The binder covers a mostly helical surface on a helix-turn-helix protein from Acidaminococcaceae, where a patch of leucine, methionine and phenylalanine lies among basic side chains.

Target: MDILEKECRRIGLNIMFRRKELQMTQETLASLSGVSRSRISDIERGREVFKISSLMLIAEALQIDYRELLK

Starting binder, a 92-residue minibinder: SSQRVRLTVRARGDRVTLRSTVGGRERELVLSRAPNAPSGDLFLNLEFPLEHPGPADDAFERAVDAVHRNVSDPDDLRRAREFFFSIIDAVQ

Computed backbone of the complex, before any changes:
Amino acid sequence: MDILEKECRRIGLNIMFRRKELQMTQETLASLSGVSRSRISDIERGREVFKISSLMLIAEALQIDYRELLK
Amino acid sequence: SSQRVRLTVRARGDRVTLRSTVGGRERELVLSRAPNAPSGDLFLNLEFPLEHPGPADDAFERAVDAVHRNVSDPDDLRRAREFFFSIIDAVQ
């Protein structure tokens, strides 16, 4: 697994963790962020290299600074 | 050949225990169970290939869900997140 793939999986796990902390479904996150549910699922599973703008919309919906999702 | 992971989440009494085996390396993390956690014992025992998205994705989601239902301390949740990262980092 290359470094990009590992980092995408890390970021995806951070998104999943925060979403579940807020007791939010993928469907609700999609609605609030404007990012499709299928893309949310792919991002959380590390299957997609995503735009920074998508990450920022997701972070806003999760009530967190997007930089926290990169840690 | 793909790496295999064994991942367990056990909630019993006032403890939540995470265990993983990745390529023969064993790790364990003990966390405090939330006072409002569901009553009764939980034992989630998952085994999956790490490099195959379907089974691994389902397993991680189930494990993360079990942690969030049983753990509320922010420091423990951070430690659990880091524990799951260690599994991802172990992929060769």

Two binder helices and nearby loops meet the target's hydrophobic L13, M16 and F17 and the surrounding K6, R9, R10, N14, K20, R45 and R47. All structures and outcomes here come from computed models of the interface, not from measurement. Each step edits the working design, the best binder so far.

What G54->N + F85->Y does is leave predicted binding about where it was. Position 54, on the first helix, only grazes target R47 either way. On the second helix, Y85 keeps the packing against target R10, L13 and N14 and adds a hydrogen bond to N14, while binder D89 loses its salt bridge to R10. Neither edit is kept.

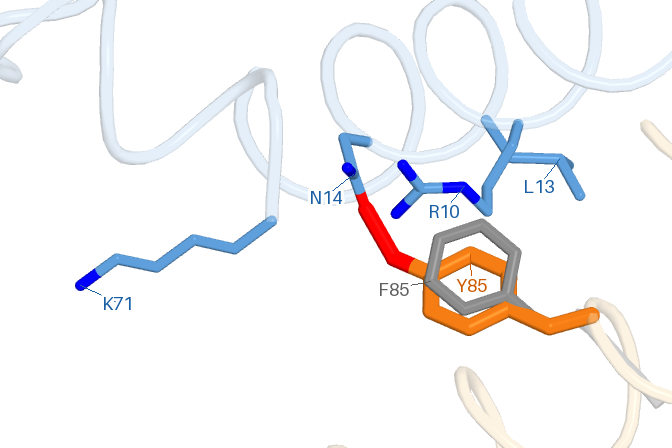
F85->Y beside target R10, L13 and N14, with the old side chain gray, the new one orange and target residues blue. Dashes in these pictures mark polar contacts in a single prediction; a bond that most other predictions lack is treated as absent in the text.

Against the working design, F85->H is predicted to make a far better binder. Histidine still packs on target R10 and L13 and now hydrogen-bonds to N14, while binder L77 reaches F17. Tyrosine also made that bond, so the smaller ring may matter more. H85 is carried forward.

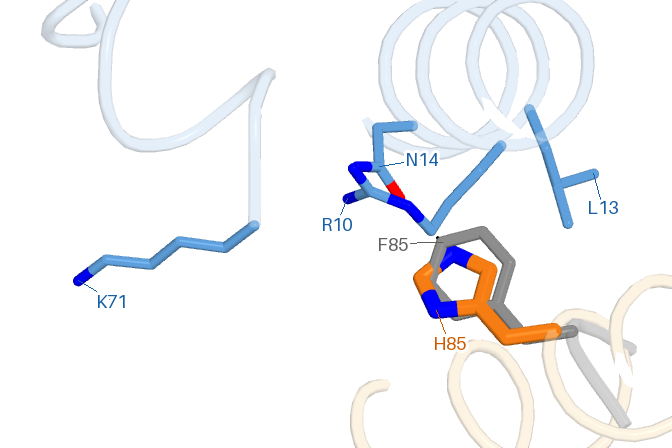
F85->H with target R10, L13 and N14.

Under A80->D, predicted binding is far worse. The second-helix alanine packs on target F17, and the variant cannot be placed reliably. A carboxylate probably pays heavily for shedding water beside that ring. A80 stays.

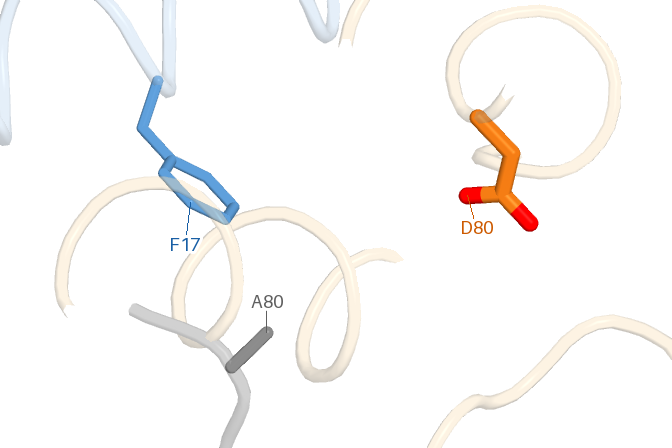
A80->D laid onto the earlier design's pose, beside target F17.

The modelled grip of the R81->Q + I88->V variant neither tightens nor loosens appreciably. On the second helix, Q81 retains the contact with target F17 and adds a hydrogen bond to N14, and V88 meets K6 and R9 as isoleucine did. The pair seems tolerated but is not adopted.

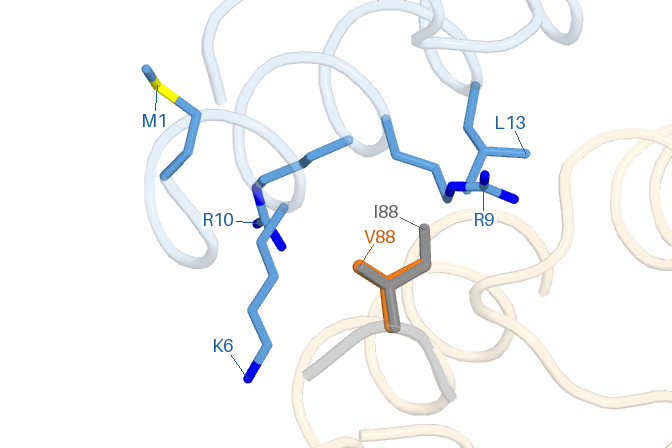
I88->V with target K6, R9, R10 and L13.

When you put L50->M into the binder, predicted affinity rises. This loop residue still packs on target M1 but loses its backbone hydrogen bond to R9. Flexible methionine may settle better against M1, though the contacts do not explain the gain. M50 joins the working design.

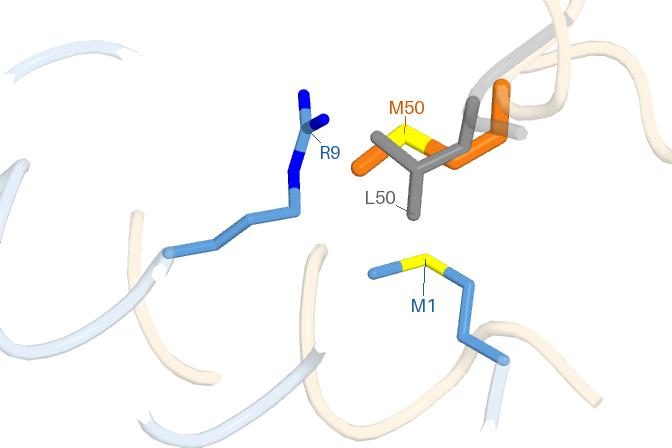
L50->M with target M1 and R9.

What V64->E + D65->E does is sharply reduce predicted binding, leaving no trustworthy pose. On the first helix, V64 packs on target M16, F17 and K20, and D65 forms a salt bridge with K20. Burying a charge at 64 is the likelier problem, but the edits are not separated. Both are dropped.

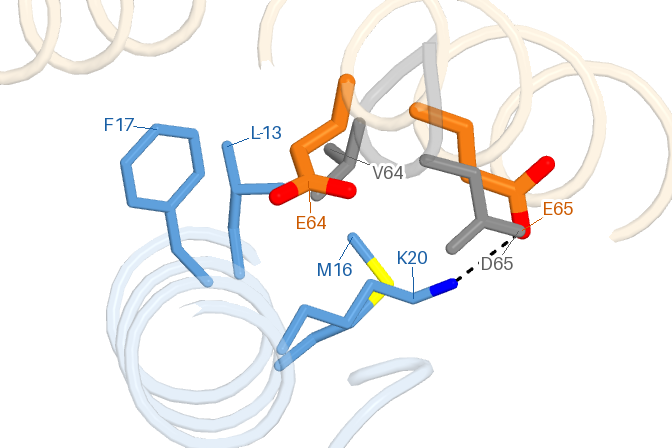
V64->E + D65->E with target M16, F17 and K20.

Against the working design, V64->D + F84->V is predicted to give a far poorer binder. D64 keeps only F17 of valine's target partners. On the second helix, F84 covered L13 and F17, whereas V84 hardly reaches L13. Binder D57 also loses its salt bridges to R9 and R47. Both edits plausibly uncover the hydrophobic patch, and neither survives.

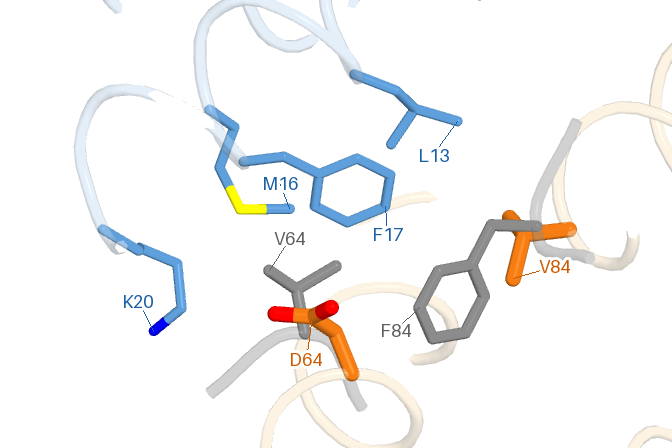
V64->D + F84->V with target L13, M16, F17 and K20.

Under R81->F, computed binding is far worse. The ring adds packing on target N14 to the existing F17 contact, but binder F84 comes off L13. A rigid aromatic may crowd a site that a flexible chain can fit. R81 remains.

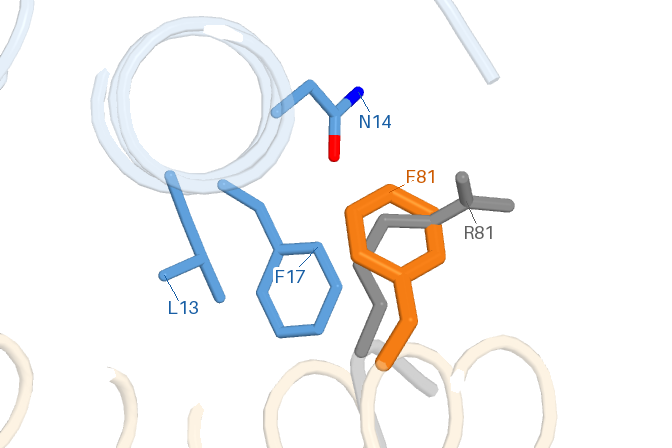
R81->F with target L13, N14 and F17.

The predicted grip of the E61->D + I88->G variant loosens greatly. On the first helix, D61 keeps the salt bridge to target K20 but gives up packing on M16 and K20. G88 loses K6 and only brushes R9, and glycine may also destabilize its helix. Either edit could be responsible, and both are discarded.

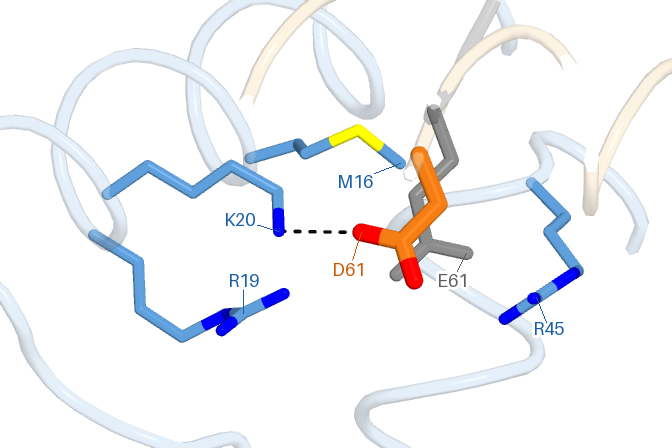
E61->D with target M16, R19 and K20.

When you put Q92->H into the binder, predicted affinity roughly holds. This terminal residue hydrogen-bonds to target M1 backbone to backbone in both versions, which probably makes its side chain unimportant. Q92 stays.

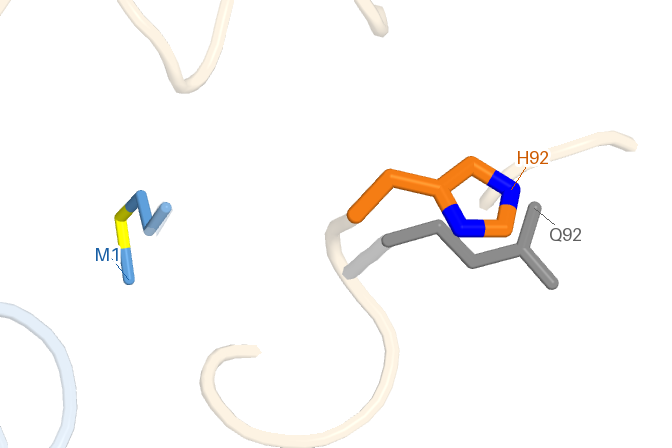
Q92->H beside target M1.

What E61->A + V91->E does is reduce predicted binding. A61 makes no lasting contact, giving up target M16 and the K20 salt bridge. In the terminal loop, E91 keeps valine's packing on M1 and backbone bond to K6. The pair is set aside.

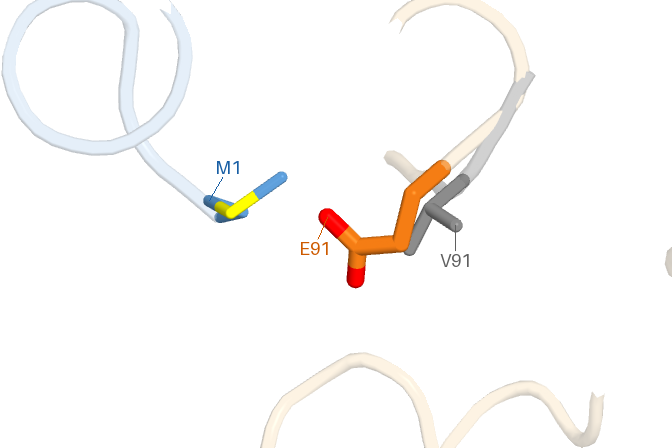
V91->E beside target M1.

Against the working design, V91->E alone is predicted to make a poorer binder. E91 still meets target M1, but here its bond to K6 disappears, and binder F84 leaves L13. A charge may suit M1 less well than valine does. This edit could explain the previous loss, leaving the cost of A61 uncertain. V91 stays.

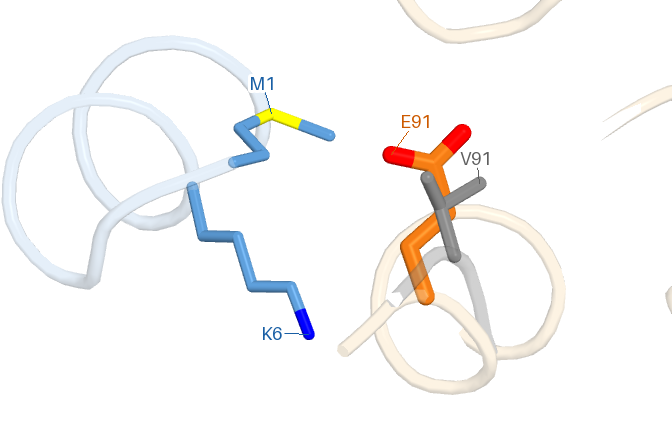
V91->E with target M1 and K6.

Under D57->Q + R81->M, predicted binding is better. On the first helix, Q57 gives up salt bridges to target R9 and R47, keeps R45 and adds packing on E44. M81 lies against N14 as well as F17. Binder P53 gains contact with R9 and R47, and M50 recovers the backbone bond to R9. The lost salt bridges appear dispensable, although neither edit can be credited alone. Both go forward.

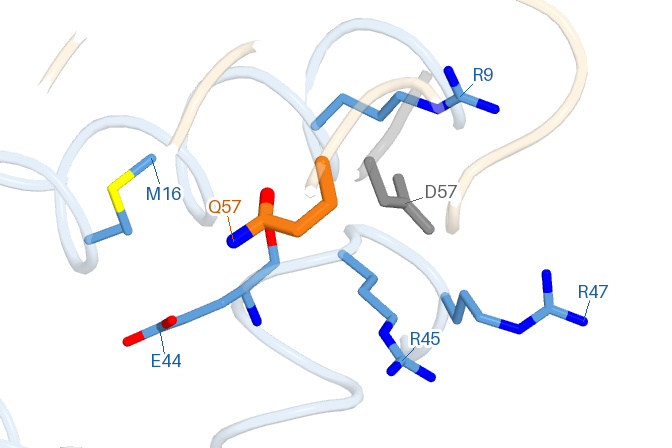
D57->Q with target R9, E44, R45 and R47.

The modelled grip of the V64->T variant loosens drastically, and no dependable pose emerges. Threonine has nearly valine's shape, so the likely cost is a hydroxyl pressed against target M16 and F17. That reading also fits the results with acids here. V64 is retained.

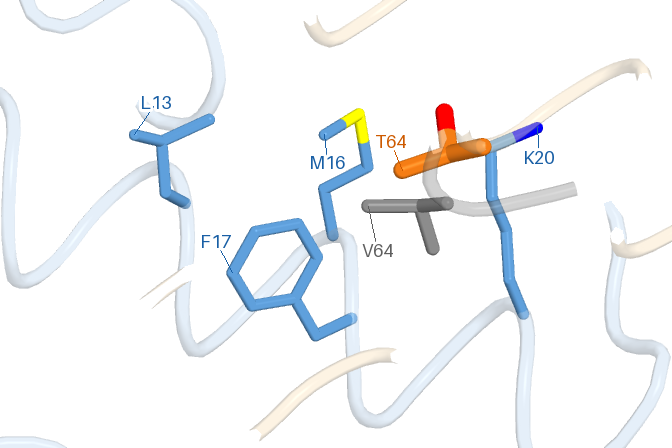
V64->T with target M16, F17 and K20.

When you put F60->S + H85->D into the binder, predicted affinity falls steeply and placement becomes uncertain. F60, on the first helix, packs on target L13, while H85 meets R10 and bonds to N14. Small polar replacements probably cover this area poorly, even with R10 near the new acid. Neither is kept.

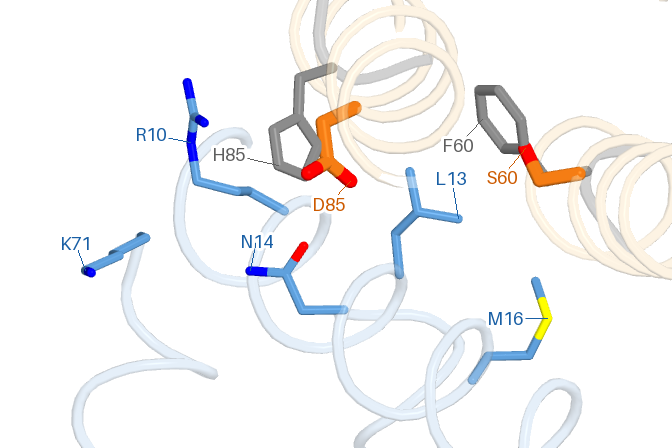
F60->S + H85->D laid onto the earlier design's pose, with target R10, L13 and N14.

What E51->W + H85->L does is greatly reduce predicted binding. Loop residue E51 only skims target R9, and the bulky tryptophan does little more against M1 and R9. L85 trades the N14 hydrogen bond for packing on L13 and N14, keeping R10. Binder Q57 loses E44, and H68 loses a bond to the F17 backbone. The pair is dropped.

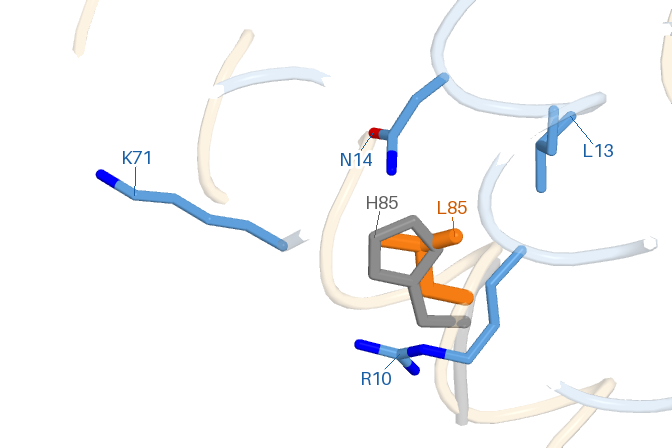
H85->L with target R10, L13 and N14.

Against the working design, M81->R + H85->L is predicted to make a better binder. L85 again packs on target R10, L13 and N14, but now R81 supplies a hydrogen bond to N14 while staying on F17. Binder I88 gains L13, and E61 gains a salt bridge to R19. The previous loss may therefore reflect W51, or N14 losing its hydrogen-bond partner. Both edits are kept.

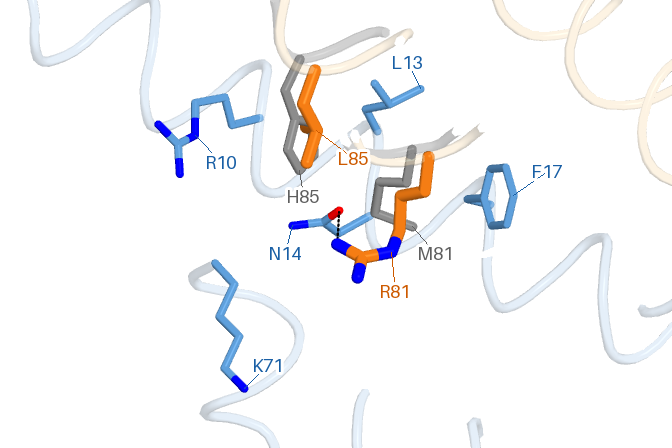
M81->R + H85->L with target R10, L13, N14 and F17.

This is the best design overall, confidently modelled and predicted to bind far better than the start. Its net edits are L50->M + D57->Q + F85->L.

Final binder: SSQRVRLTVRARGDRVTLRSTVGGRERELVLSRAPNAPSGDLFLNLEFPMEHPGPAQDAFERAVDAVHRNVSDPDDLRRAREFFLSIIDAVQ

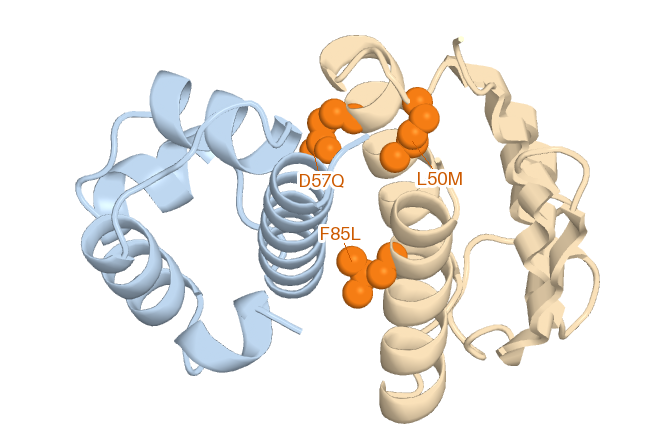
The final complex, target pale blue and binder pale orange, with side chains that differ from the start as orange spheres.

The predictions favor nonpolar cover over target L13, M16 and F17. Keep binder V64 and A80, where single polar substitutions are very costly. F60, F84 and I88 also look worth keeping, though they were changed only in pairs and valine seems acceptable at 88.

Beside target N14, the models favor a flexible chain at binder 81 over an aromatic ring, and a moderately sized residue at 85. One of the two should probably hydrogen-bond to N14, either H85 or R81 paired with L85. Target M1 appears to suit the hydrophobic M50 and V91.

Around the rim, binder E61, D65 and D89 pair with target R19, K20 and R10, while neutral Q57 serves beside E44 and R45. Despite all that positive charge, the predictions do not reward adding acids: avoid them at 64, 80 and 91, and be wary of an acid at 85 or tryptophan at 51.